The target was an LprI-like N-terminal domain from an Erwiniaceae protein: MKKIVLLAMVASLYQVSAFAKDDCNNATSDAEINACYKASKADAEKQLNQEYGNAKKRIDAEYSASPADLQSYTSTLTESQRGWLKYRDGQCNLESFMAEKGTITHDTLTDKCVARIDLDRVEQLKAIPYE

The starting binder was an 83-residue minibinder: MSPKLQEILAKLAKVQDEFDEIFRYQILNESDGESLKRQGAPQSEIEKAENAAAFYLSILRFIAAIRVPLKAQRAEAEAEDSQ

The two are predicted to dock like this:
């Protein structure tokens, strides 16, 4: 009975540990919540940079025989990414506006917004180049 | 610093503490709702978390509104103290 109860409790703990790490609902203090969303932003930034590089490689492969098309597509992607970054900055300023600048809550709102918008952009970049 | 400005700053500090506390409840319920969706939980459980997050968001909006006139009063008192 004791050994069976211990195994069930350990298995229950392992099931909780197996949940997705991008969930911040296990954080309970302001500092833990802030750290979780800061990490979420860092992971999203890494994915964004990786997928932007992957998209450039796919463009290169698709247009390798046409240097003019390669240059034009790459230039268009660069300008699209610059415009998207301006959108992201403005949108996240709007989403964090309710919180006072310089507070942990403002930083958390900003990081949460950046992480979300970055991951949305990653999905868009995965489709490049369009056929 | 004048007693008037001290009182306004104390009120703003209290409002900030309340905002941060309510934000904690709001964001944790929002995160719970998102986690429940990814797990395929029953719609009723998702809605409980989303409704709680929406309730706390409405309180945050109220606190943010109270903060506006206090900031104006702070600016006025700071100008008076710096004459």
């Amino acid at each position: 009975m004791k050994k069976i109860v211990l195994l069930a409790m350990v298995a229950s703990l392992y099931q909780v540990s197996a949940f997705a790490k991008d969930d911040c609902n296990n954080a309970t203090s302001d500092a833990e919540i802030n750290a979780c969303y800061k990490a979420s932003k860092a992971d999203a930034e890494k994915q964004l940079n990786q997928e932007y590089g992957n998209a450039k490689k796919r463009i290169d492969a698709e247009y390798s025989a046409s240097p003019a098309d390669l240059q034009s597509y790459t230039s268009t992607l660069t300008e699209s990414q610059r415009g998207w970054l301006k959108y992201r900055d403005g949108q996240c300023n709007l989403e964090s506006f309710m919180a006072e600048k310089g507070t942990i809550t403002h930083d958390t709102l900003t990081d949460k917004c950046v992480a979300r918008i970055d991951l949305d952009r990653v999905e868009q970049l995965k489709a490049i180049p369009y056929e | 610093m004048s007693p008037k400005l001290q009182e306004i700053l104390a009120k703003l500090a209290k409002v900030q503490d309340e905002f941060d506390e309510i934000f904690r409840y709001q964001i944790l319920n929002e995160s719970d709702g998102e986690s429940l969706k990814r797990q395929g939980a029953p719609q009723s459980e998702i809605e409980k978390a989303e409704n709680a997050a929406a309730f706390y968001l409405s309180i945050l909006r109220f606190i943010a509104a109270i903060r506006v006139p206090l900031k104006a009063q702070r600016a006025e008192a700071e100008a008076e103290d710096s004459q």

The site ran from the target's N25, D30, I33 and Y37 across T105, T108, L109 and K112, mostly on helices, to a loop bearing M98, A99 and E100. The binder laid its first helix along this surface and reached the loop with its second. All structures and binding outcomes here were computed, not measured.

Each mutant was compared with the reference, the best design up to that point. Mutated residues are always the binder's, and the partners they touch are the target's.

## Mutant 1

K11E, E30D, D32K and Q73L came together. The binder's E30 had formed a salt bridge with K112 and its D32 a hydrogen bond with N25, while K11 and Q73 had no steady partners. The set appeared inconsequential for predicted binding and was dropped. The shorter aspartate still reached K112, whereas K32 only grazed N25, suggesting that the hydrogen bond was dispensable.

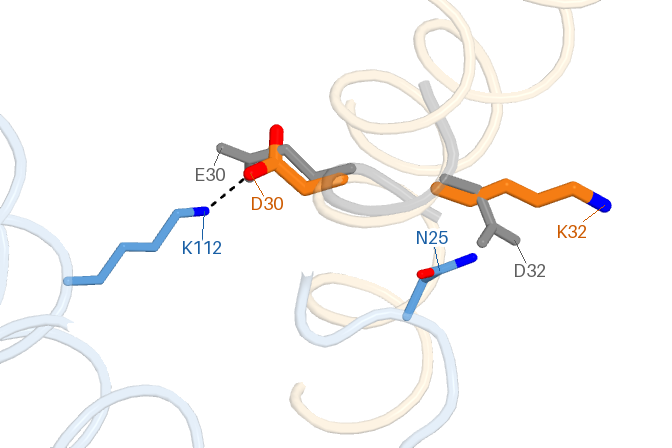
D32K and E30D are shown near the target's N25 and K112, with old side chains gray, new ones orange and target residues blue. Dashes in these pictures mark polar contacts in a single prediction; the text goes by what most predictions agree on, which may be fewer bonds.

## Mutant 2

S31L replaced a first-helix serine that hydrogen-bonded to the backbone of N25. Made alone, it would probably leave binding untouched, and the reference stood. The pose shifted: L31 settled against C24, and the binder's L28 and D32 lost N25. A nonpolar contact may have roughly repaid the polar ones.

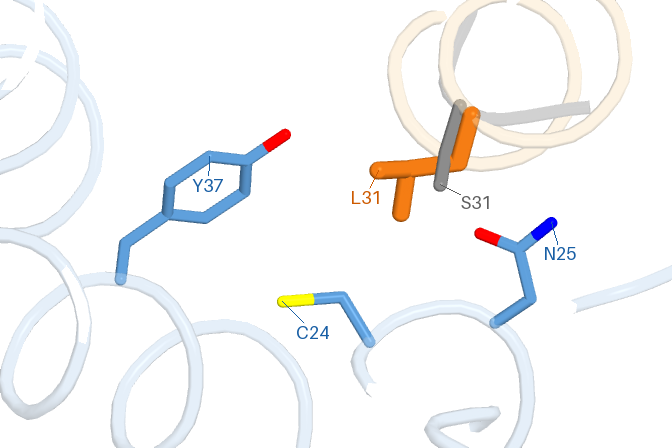
S31L is shown near the target's C24, N25 and Y37, with the old binder laid onto the new pose.

## Mutant 3

This mutant combined F19W, D20N, F23Y and R61K. F19 had rested on M98, A99 and T105, and F23 on T105, T108 and L109. D20 hydrogen-bonded to T105, and R61 brushed M98. The mutant was predicted to bind far less tightly than the reference, and could not be placed reliably. Larger, more polar rings may have fitted poorly, though no single mutation can be blamed.

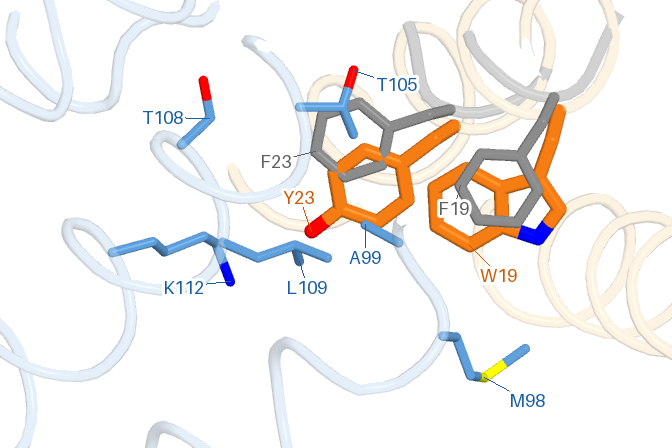
F19W and F23Y are shown with the target's M98, A99, T105, T108, L109 and K112.

## Mutant 4

D20E, S31L, D32K and S44A altered the hydrogen bonders to T105 (D20) and N25 (S31, D32), plus a noncontacting serine on the second helix. They improved predicted affinity, and all four entered the reference. E20 lay against T105, uncomfortably near the target's like-charged D30, while L31 met C24 and K32 had no steady partner. The contacts do not explain the gain well. S31L had been neutral alone, so another mutation or the combination probably mattered.

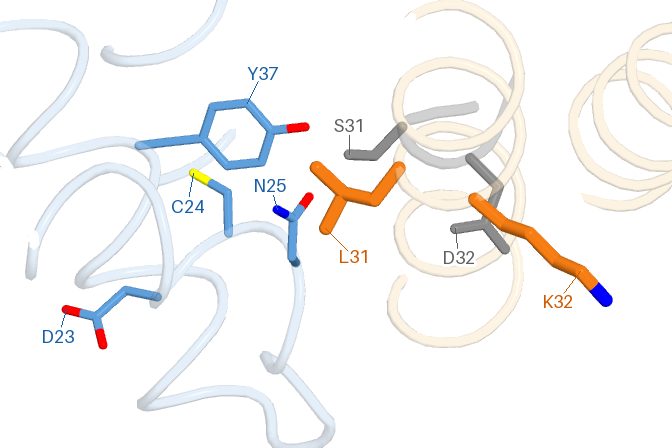
S31L and D32K are shown with the target's D23, C24, N25 and Y37.

## Mutant 5

Y25P put proline in the middle of the first helix, replacing a tyrosine with no steady target contact. Predicted affinity decreased sharply relative to the reference, and no dependable complex emerged. Proline cannot donate a backbone hydrogen bond, so in this sequence it may have disturbed the helix carrying most of the interface.

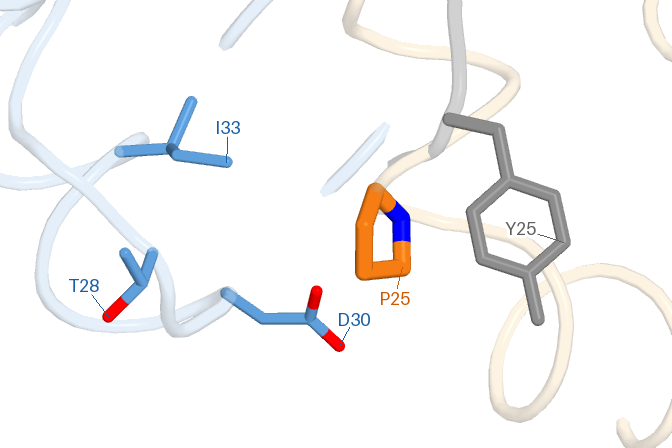
Y25P is shown with the target's T28, D30 and I33.

## Mutant 6

K4R exchanged basic residues near the start of the first helix, away from the target. Predicted binding moved in neither direction, and the lysine stayed. The arginine found no partner either, as one would expect so far from the site.

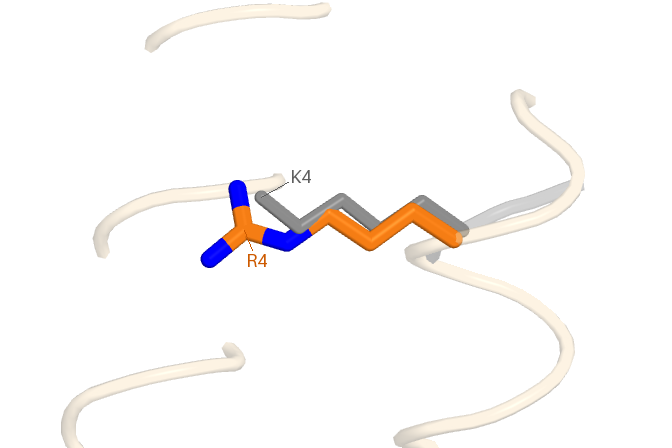
K4R is shown with the old binder laid onto the new pose and no target residue close enough to draw.

## Mutant 7

F23I and R38L replaced the ring lying across T105, T108 and L109 and an arginine that by then hydrogen-bonded to N25. The pair appeared strongly detrimental to predicted binding. I23 kept T105 and L109 but missed T108, and L38 touched nothing steadily. The binder's I27 also lost K112, and R67 its salt bridge to E100. Poorer coverage by isoleucine, the lost hydrogen bond or both may have loosened the interface.

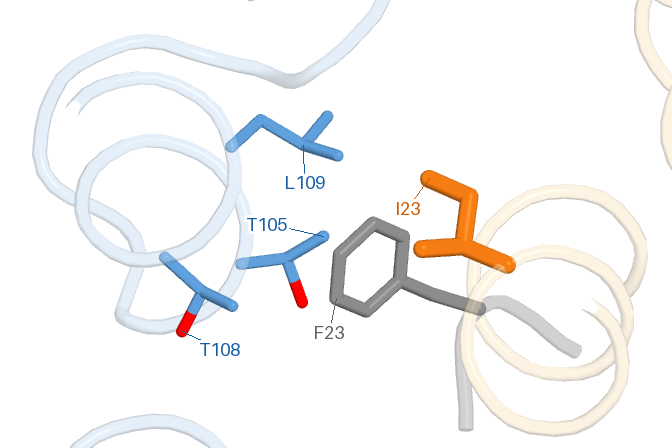
F23I is shown with the target's T105, T108 and L109.

## Mutant 8

Q16N shortened a residue that skimmed E100, T103 and T105, and F19R replaced the ring resting on M98 and A99. With both made, binding would probably be severely compromised. The prediction gave no trustworthy pose. A charge on that nonpolar patch is the likelier culprit, although it was not tested alone.

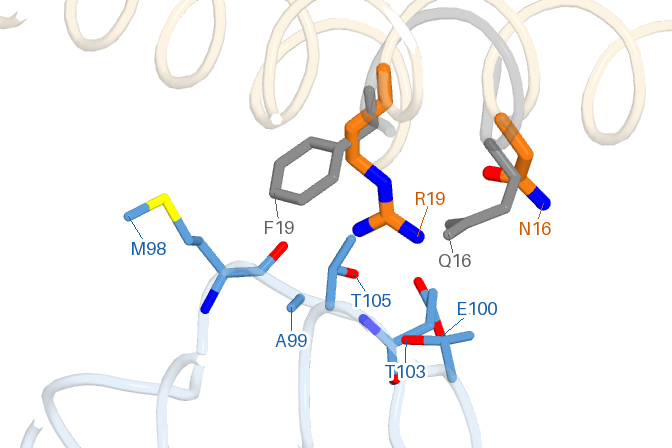
F19R and Q16N are shown with the target's M98, A99, E100, T103 and T105, the mutant laid onto the earlier pose.

## Mutant 9

F23M and I27W changed neighbors one helical turn apart, F23 covering T105, T108 and L109, and I27 touching I33 and K112. The mutant was predicted to bind less tightly than the reference. M23 retained only L109, while W27 spread over I33, Y37, T105, T108, L109 and K112. The pose shifted and R67 lost E100. The tryptophan may have filled the space at the expense of the fit elsewhere.

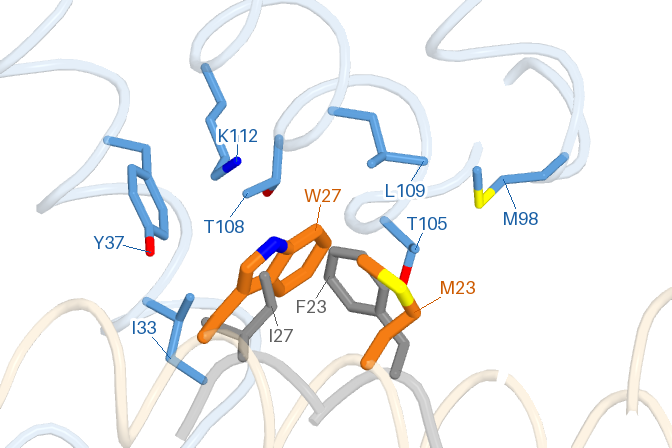
I27W and F23M are shown with the target's I33, Y37, M98, T105, T108, L109 and K112.

## Mutant 10

P69K removed a second-helix proline that had no steady target contact. It left predicted affinity as it was and was not kept. K69 also stayed clear of the target, and any benefit to the helix did not show in binding.

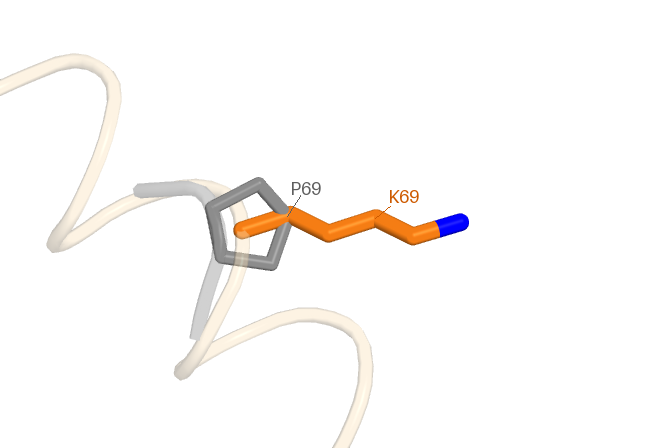
P69K is shown with no target residue close enough to draw.

## Mutant 11

R24Q, L28E, A64R and K71R touched both helices. R24 had been salt-bridged to the target's D30 and K71 to E100, while L28 leaned on T28 and I33, and A64 grazed M98. Predicted affinity fell far below the reference, with no reliable pose. Removing a salt bridge while setting charges beside I33 and M98 offers several plausible causes, which cannot be separated.

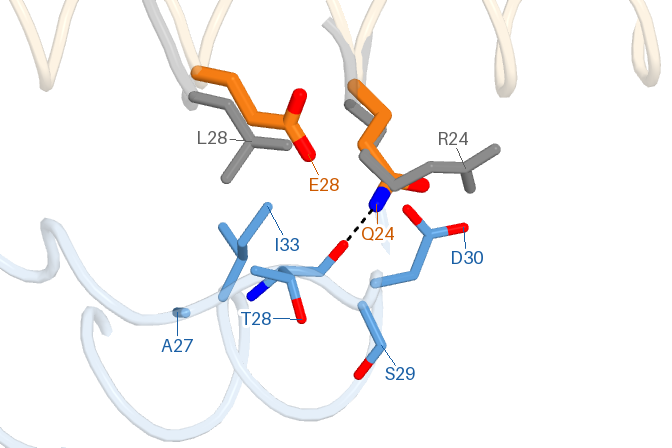
R24Q and L28E are shown with the target's A27, T28, S29, D30 and I33.

## Mutant 12

E20P and I27Q replaced the glutamate against T105 and the isoleucine against I33 and K112. Predicted binding went steeply downward. P20 made only glancing contact with the target's D30 and T105, and Q27 touched I33 and hydrogen-bonded to Y37. That bond perhaps could not repay the loss of a hydrophobic side chain, or the proline may have strained the helix.

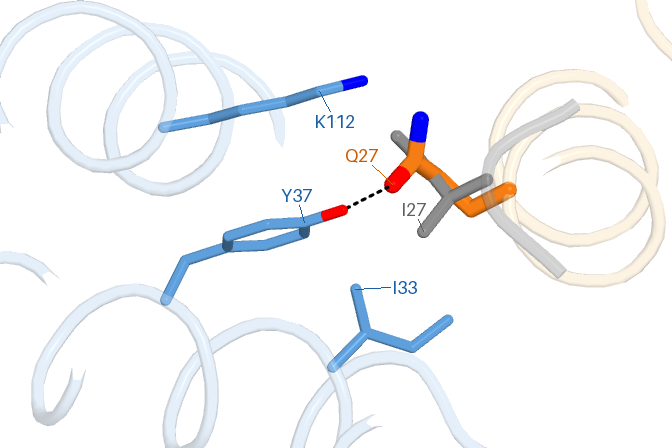
I27Q is shown with the target's I33, Y37 and K112.

## Mutant 13

This mutant carried I27V, E30D, R38Q and L60W. The first three shortened residues that reached I33 and K112 (I27), K112 (E30) and N25 (R38), while the fourth enlarged one that brushed M98. The set appeared highly detrimental to predicted binding, leaving the pose uncertain. E30D had been tolerated in mutant 1, so suspicion falls more on the others.

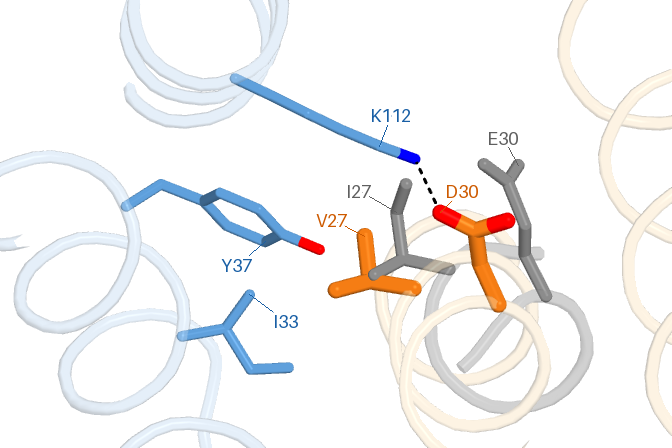
I27V and E30D are shown with the target's I33, Y37 and K112.

## Mutant 14

Q16M and E20S changed the glutamine skimming E100, T103 and T105, and the glutamate lying on T105 near the target's D30. Together they would probably compromise binding. M16 lay against E100, which lost its close packing with R67, and S20 hydrogen-bonded to D30. Relieving the apparent repulsion was thus not enough, perhaps because serine gave up T105 or methionine crowded R67.

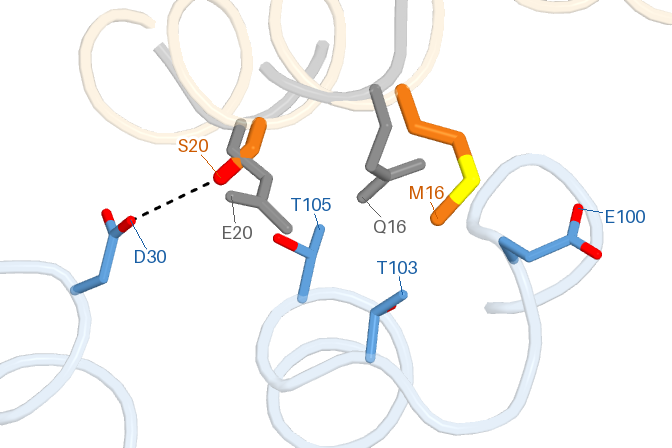
E20S and Q16M are shown with the target's D30, E100, T103 and T105.

## Mutant 15

F23H and L28N put polar side chains in place of the ring on T105, T108 and L109 and the leucine on T28 and I33. The mutant was expected to bind less tightly than the reference. H23 held the threonines but lost L109, and N28 only brushed A27, T28 and I33. Both changes plausibly left nonpolar target surface less well covered.

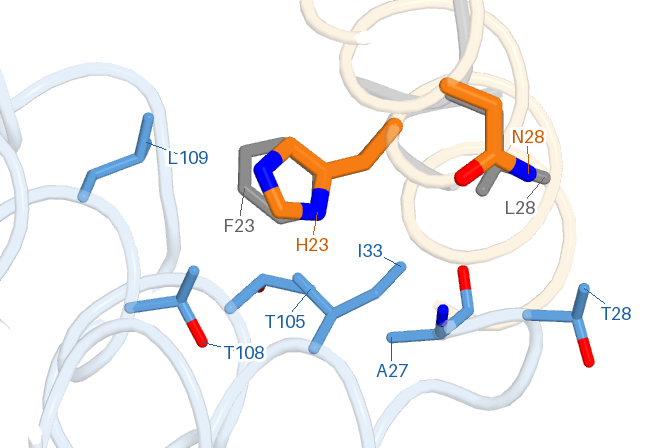
F23H and L28N are shown with the target's A27, T28, I33, T105, T108 and L109.

## Mutant 16

Q26F on the first helix and S58P on the second replaced residues without steady target contacts. They improved predicted affinity, and both joined the reference. F26 just reached L109, and P58 made no contact. The binder's I27 gained T108, L31 gained Y37, and E30 lay closer against K112. The first helix seemed better seated, though either mutation could have been responsible.

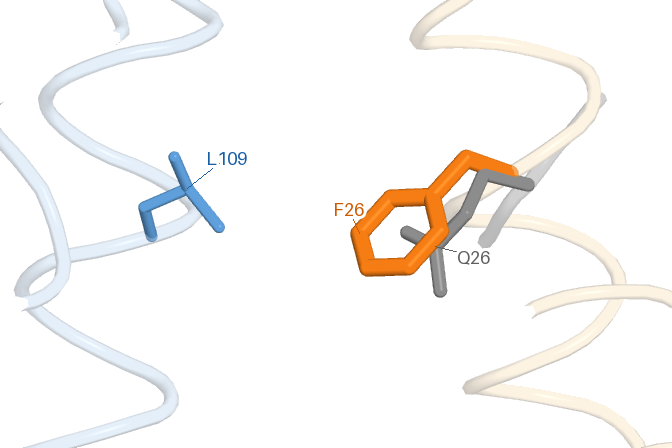
Q26F is shown with the target's L109.

## Mutant 17

F23E, R24K, R67K and K71R changed the ring on T105, T108 and L109, the salt bridge to the target's D30, and both bridges to E100. R67 also hydrogen-bonded to the backbone of M98. Predicted affinity decreased greatly, and the binder had no convincing placement. The basic swaps preserved charge, so a carboxylate facing L109 is the leading suspect, though lysine may also lack arginine's reach.

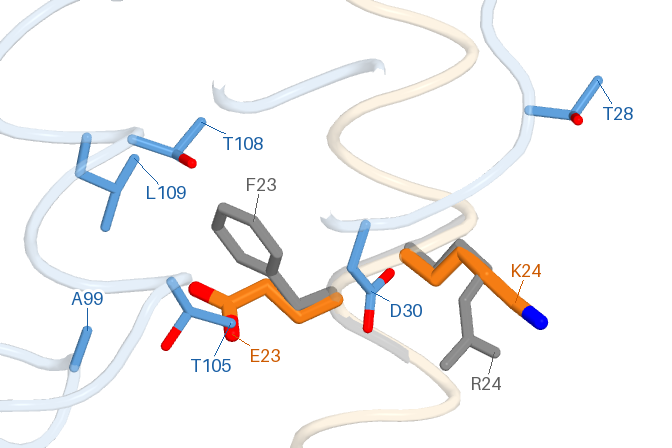
F23E and R24K are shown with the target's T28, D30, A99, T105, T108 and L109, the mutant laid onto the earlier pose.

## Mutant 18

Y25P was tried again, now alongside F26 and P58, with the tyrosine still lacking a steady partner. Predicted binding moved upward, and this became the reference. P25 made no steady contact itself, but Q16 settled on T103 and F19 regained T105, while E20 returned to the vicinity of the target's D30. The contacts do not explain the reversal from mutant 5. Presumably the intervening mutations changed how the helices accommodated proline.

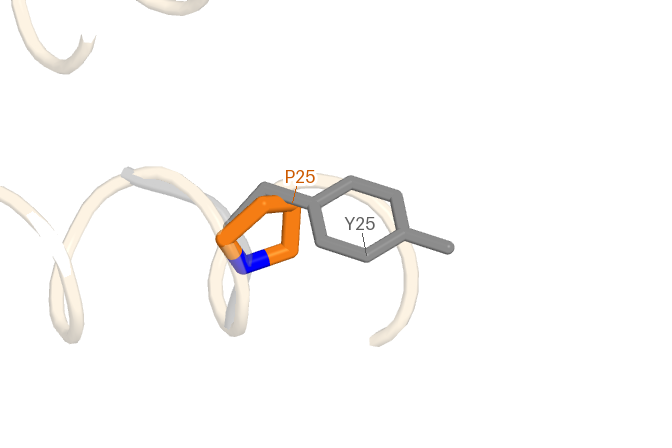
Y25P is shown with no target residue close enough to draw.

## The resulting design

Mutant 18 was the best overall, carrying D20E, Y25P, Q26F, S31L, D32K, S44A and S58P: MSPKLQEILAKLAKVQDEFEEIFRPFILNELKGESLKRQGAPQAEIEKAENAAAFYLPILRFIAAIRVPLKAQRAEAEAEDSQ

It was predicted to bind far better than the starting design, with a confidently modelled interface.

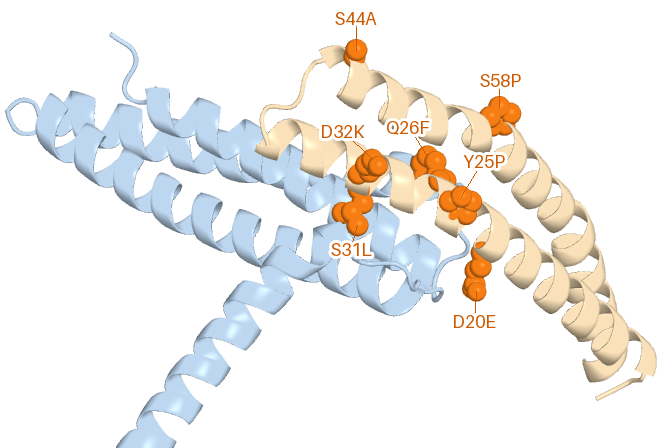
The whole final complex is shown with the target pale blue, the binder pale orange and side chains that differ from the start as orange spheres.

## What the target wants

The predictions favored a hydrophobic stripe along the binder's first helix: F19 on M98, A99 and T105; F23 on T105, T108 and L109; I27 among I33, Y37, T108 and K112; L28 on I33; and L31 on Y37. On the second helix, L60 and A64 covered M98. Every mutant that altered F19, F23, I27 or L28 fared worse, although none changed them singly.

Complementary charges framed this stripe. The binder's R24 paired with the target's D30, its E30 and E34 with K112, and its R67 and K71 with E100, with R67 also bonding to the backbone of M98. Glutamate at position 20 belonged to the best designs despite the nearby like charge, while the original hydrogen bonds from positions 31 and 32 were expendable.

The predictions argue for keeping phenylalanine at 19 and 23 and medium-sized aliphatic residues at 27 and 28, and for avoiding polar, charged or bulkier replacements there. Swaps at the remote positions 4 and 69 made no appreciable difference. Noncontacting positions could still matter, however: proline at 25 was favored only after Q26F and S58P, so such a change needs judging in the sequence that will carry it.